The target was a Fido domain-containing protein from Vibrio, or possibly one domain of it. Its binding site was largely helical, combining a group of aspartates with a hydrophobic surface that ran to the C-terminus.

Target sequence: MISLSIDDVVTIHDSILETERGAAGYHGDDRLGGALGRIDNQIQYNGLDDVFDIAAWYVEAIAMGHCFADANKRTALASALTFLEWNDISIEEDERLASVVEDLVKRNIDRNDLADVFSSLSIL

The starting design was a 93-residue minibinder: MSDSEFRRRLRRLLEAIAERTDDPTAKVVGYMKAMRGLGRSAERIVKFARLLAEVKGIDLSSYSDEELEALIDRAETADEDELRAIVEEIKRR

Binder helix 1 placed R7 against target D50 and D53, and L14 against target S120 and I123. Helix 2 touched the target's C-terminal end, while helix 3 laid F48, L51, L52 and V55 along the hydrophobic surface. All structures here were predicted, and every binding outcome was computed from them rather than measured.

Trial 1 made the binder mutation E54->L, which was predicted to diminish binding greatly. In helix 3, E54 had hydrogen-bonded to target S99. Leucine cannot form that bond, which may have mattered in this background, but the variant could not be placed reliably on the target.

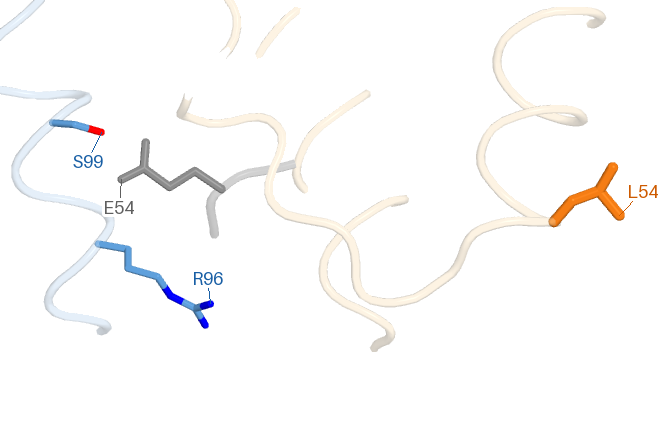
E54->L overlaid on the parent's pose, with the old side chain in gray, the new one in orange and target R96 and S99 in blue. Here and below, any dashes link polar atoms that lie close in one sampled model; the text counts only contacts that most of the models share.

Trial 2 combined R40->H with L51->W and was expected to reduce affinity sharply. Binder R40, in a loop, had formed a salt bridge with target D116, and L51 had rested against target V100 and I109. No dependable complex emerged, and either the lost charge or the added bulk could have been responsible.

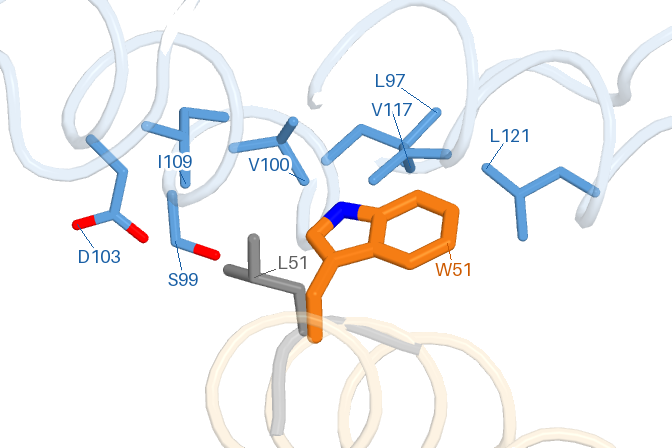
L51->W overlaid on the parent's pose, near target V100, I109 and V117.

In trial 3, R40->A was predicted to boost binding. Alanine gave up the salt bridge to target D116 and made no lasting contact. Binder R44 switched from target D113 to D116, and binder S4 gained a hydrogen bond to target D49, although contacts with target N112 and L124 were lost. Removing one arginine may have let its neighbor settle on D116. This variant became the parent sequence.

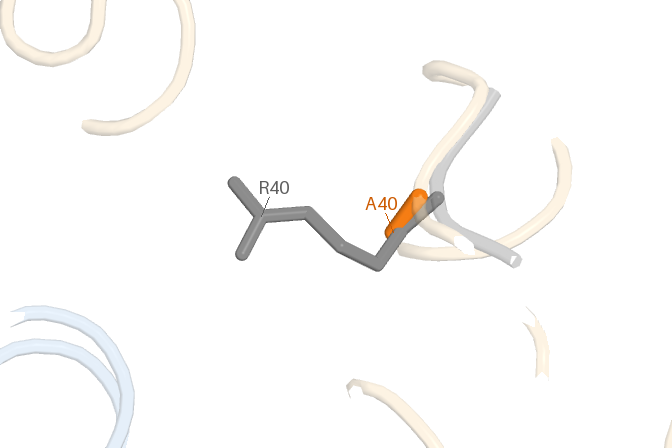
R40->A, with the old binder overlaid on the new pose and no target residue close enough to draw.

Trial 4 introduced V28->L and R44->Y, a pair predicted to be highly damaging. Position 28, in helix 2, had no consistent target contact with either side chain. Y44 replaced the salt bridge to target D116 with a hydrogen bond. The binder also shifted, and helix 1 lost its hydrogen bond to target D49 and R7's packing against target D50 and F52.

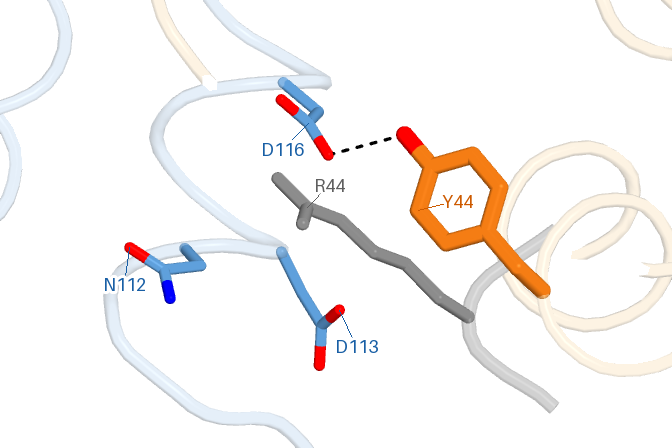
R44->Y beside target N112, D113 and D116.

Trial 5 tested R44->Y alone, and expected affinity fell steeply. The charge that had paired with target D116 was gone, and no convincing binding mode was found. The tyrosine was therefore enough to harm this parent without V28->L.

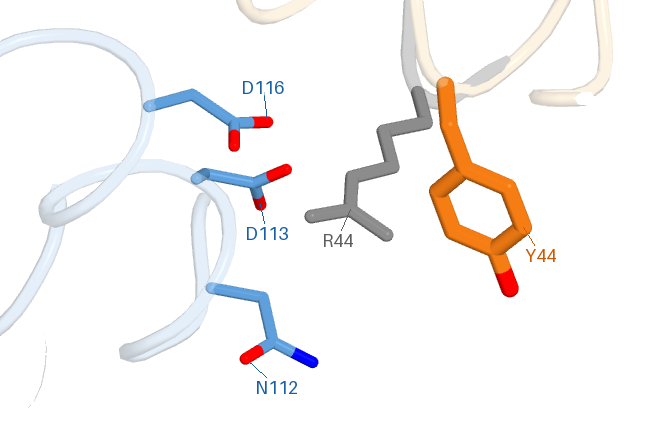
R44->Y overlaid on the parent's pose, near target N112, D113 and D116.

In trial 6, L51->W with K56->E was predicted to diminish binding. Tryptophan kept contact with target V117 but exchanged V100 and I109 for L121, while position 56 only grazed the target before and after. Binder Y31 and F48 lost packing against target S120 and V117, respectively, suggesting that the large ring disturbed the fit, though its effect was not isolated.

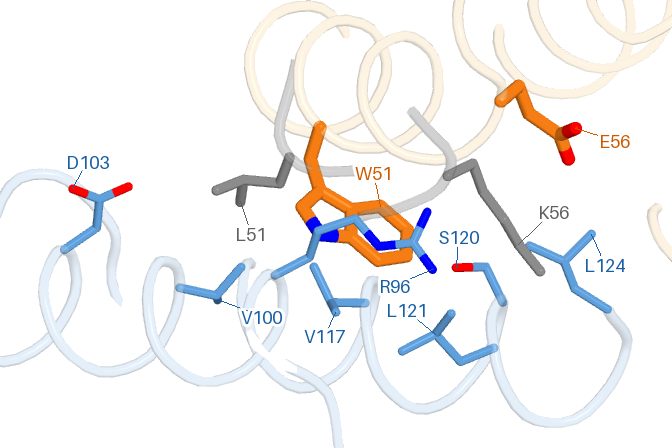
L51->W and K56->E among target V100, V117, L121 and L124.

The mutation in trial 7, S4->D, was expected to reduce affinity severely. Near the start of helix 1, S4 had hydrogen-bonded to target D49. Aspartate probably met repulsion from target D49, D50 and D53, and the binder's position became uncertain.

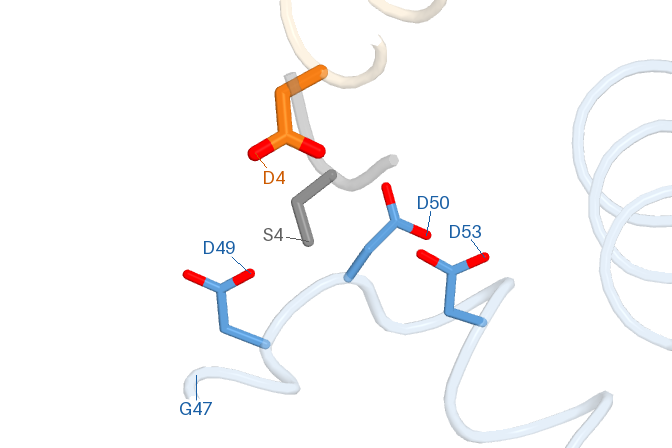
S4->D near target D49, D50 and D53.

Trial 8 made R11->V, which was predicted to be very damaging. From helix 1, R11 had lain against target F52 and I123 while hydrogen-bonding to S119 and S122. Valine has neither the reach nor the polar tip for this double role, which plausibly explains why no reliable complex was obtained.

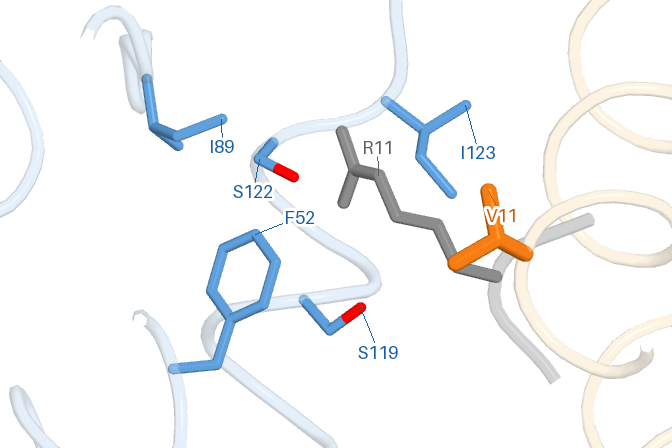
R11->V overlaid on the parent's pose, near target F52, S119, S122 and I123.

Trial 9 paired R7->L with L51->T, and predicted binding declined. L7 still touched target D50, A115 and D116 but could not retain arginine's salt bridges to D50, D53 and D116. The smaller, more polar T51 kept target V100 and V117 but lost I109. Either loss could have outweighed the new contacts made by binder D3, S4 and K27.

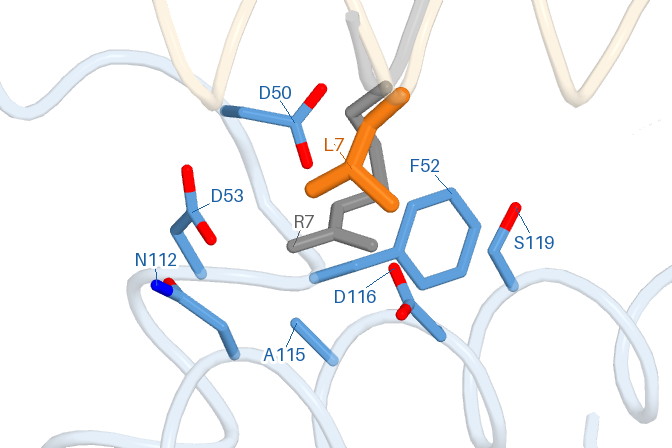
R7->L facing target D50, D53, A115 and D116.

In trial 10, L14->V and E15->D were together expected to reduce affinity greatly. Both original helix 1 residues had leaned on target I123, and L14 also met target S120. The replacements are shorter and less favorable in a helix, so poorer reach or stability may explain the lack of a well-defined complex.

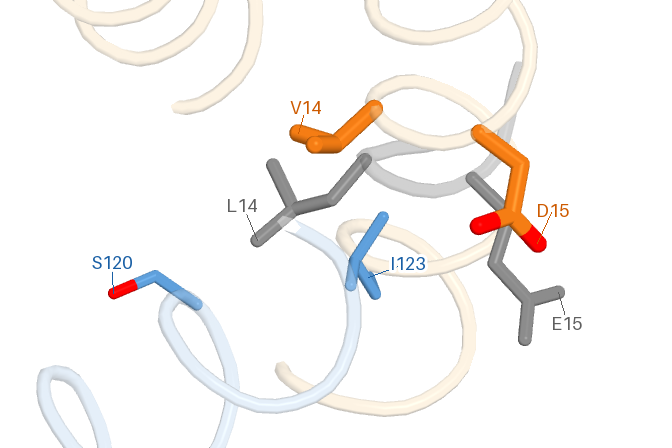
L14->V and E15->D beside target S120 and I123.

Trial 11 tested K56->W, with a large predicted loss of binding. In helix 3, K56 had only brushed target R96 and L121, so lost contacts hardly explain why the variant had no clear placement. Tryptophan may have been too bulky for this edge.

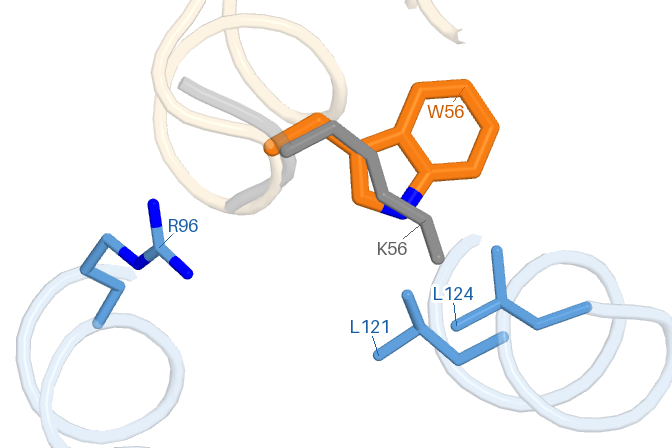
K56->W near target R96, L121 and L124.

In trial 12, R7->S was predicted to be severely damaging. Arginine had bridged to target D50, D53 and D116 and lain against F52 and A115. The serine variant gave no trustworthy arrangement, consistent with a need for both length and positive charge here.

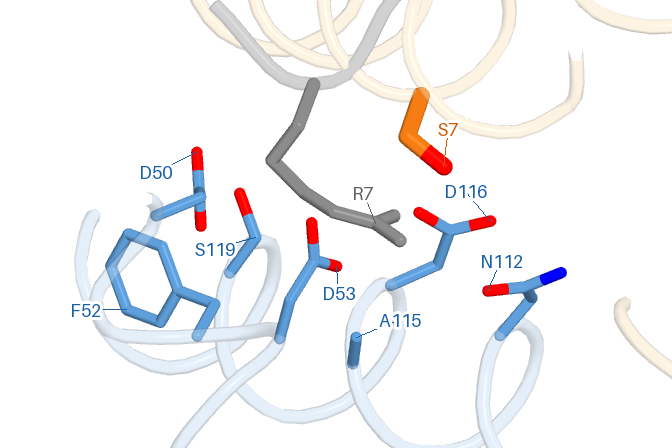
R7->S among target D50, F52, D53 and D116.

Trial 13 introduced A18->E and was expected to reduce affinity. In helix 1, A18 had lightly touched target I123, whereas glutamate reached target L124. Binder S4 also lost its hydrogen bond to target D49. A carboxylate was probably a poor partner for the hydrophobic end of the target chain.

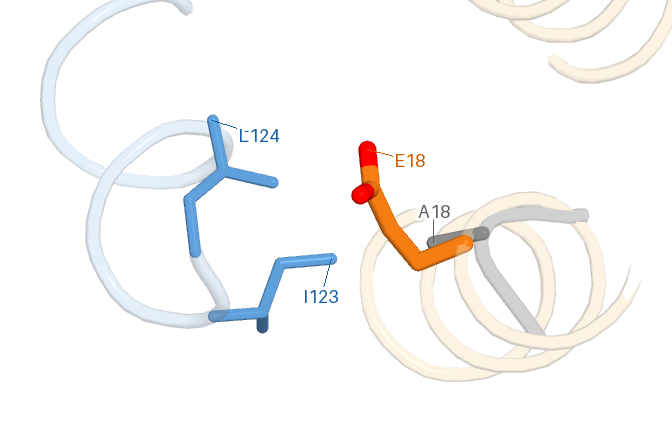
A18->E near target I123 and L124, with the old binder overlaid on the new pose.

Trial 14 combined R44->Y with E54->L and was predicted to boost binding greatly. Y44 hydrogen-bonded to target D116 in place of the salt bridge. L54 gave up the hydrogen bond to target S99 and only skimmed R96, S99 and V100, but it removed a negative charge near target D103. Binder L14, I17 and K27 all gained packing against target L124, while S4 lost its bond to target D49.

Each mutation had been strongly unfavorable alone, R44->Y in this same parent and E54->L in the starting design. Relief of repulsion and closer packing around target L124 may have paid off only in combination, although the contacts do not fully explain the reversal. This variant became the parent sequence.

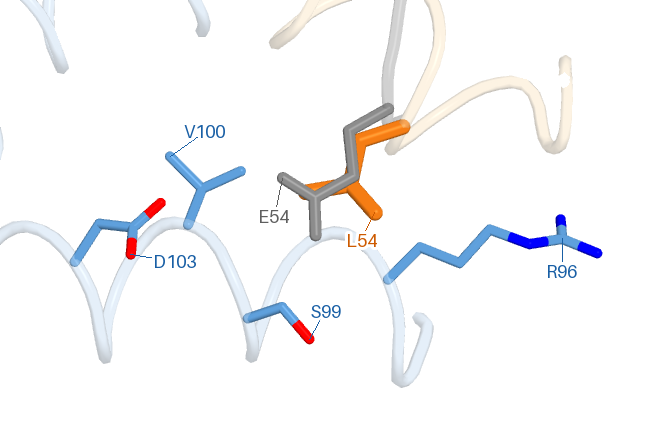
E54->L beside target R96, S99, V100 and D103.

In trial 15, I17->F with K27->Y was expected to reduce affinity substantially. F17 lost isoleucine's contact with target L124. Y27 lay against target I123 and L124 but lacked lysine's hydrogen bond to the L124 backbone. Binder L14 also lost its packing on target S120, I123 and L124, suggesting that one or both rings disrupted this cluster.

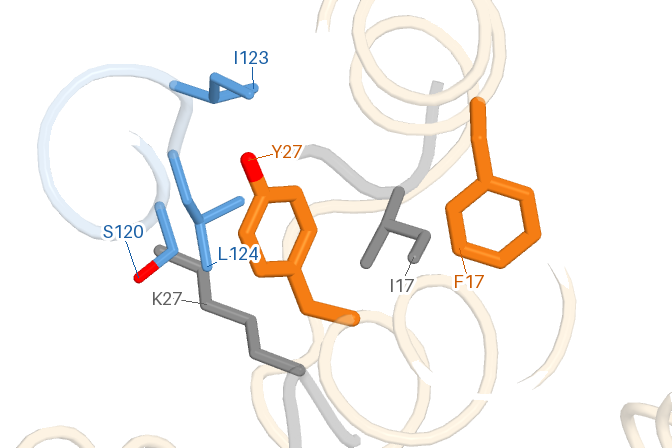
K27->Y and I17->F around target S120, I123 and L124.

Trial 16 made R11->Y and V55->L, which were predicted to diminish binding sharply. Tyrosine was unlikely to reproduce arginine's hydrogen bonds to target S119 and S122, and leucine may have crowded the spot where V55 met target L97 and L121. Neither change was tested alone, and no credible bound structure was available to inspect.

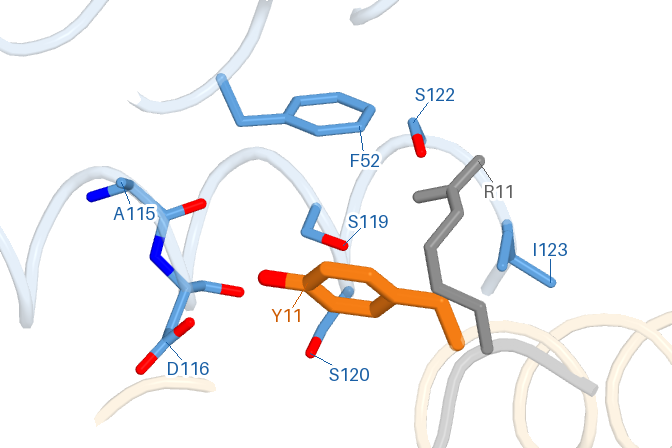
R11->Y overlaid on the parent's pose, near target F52, S119, S122 and I123.

The best design was that of trial 14, carrying R40->A, R44->Y and E54->L. It had a confidently modelled interface and was predicted to bind far better than the start.

Final sequence: MSDSEFRRRLRRLLEAIAERTDDPTAKVVGYMKAMRGLGASAEYIVKFARLLALVKGIDLSSYSDEELEALIDRAETADEDELRAIVEEIKRR

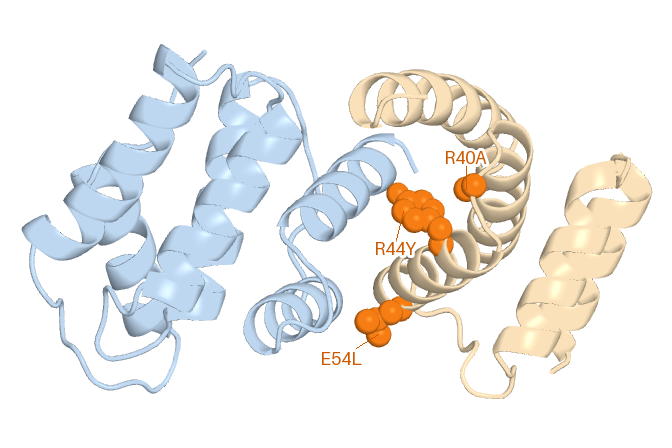
The final complex, with the target in pale blue, the binder in pale orange and the side chains from R40->A, R44->Y and E54->L as orange spheres.

For this target, the predictions favored long, positive side chains at the acidic patch, with binder R7 reaching target D50, D53 and D116, and binder K47 pairing with target D113. They also favored R11, which combined packing with hydrogen bonds to target S119 and S122. On the hydrophobic surface, binder F48 and the medium-sized aliphatics L51 and V55 covered target L97, V100, I109, V117 and L121. Binder L14, I17, A18, K27, Y31 and K56 enclosed the target's C-terminal end.

A small residue was preferred at binder position 40, while Y44 and L54 were advantageous together. The predictions argued against acidic residues at binder positions 4 and 18, shorter side chains at 7 and 11, and tryptophan at 56. Less directly, paired mutations also cautioned against shortening 14 and 15 or placing aromatic rings at 11, 17, 27 and 51.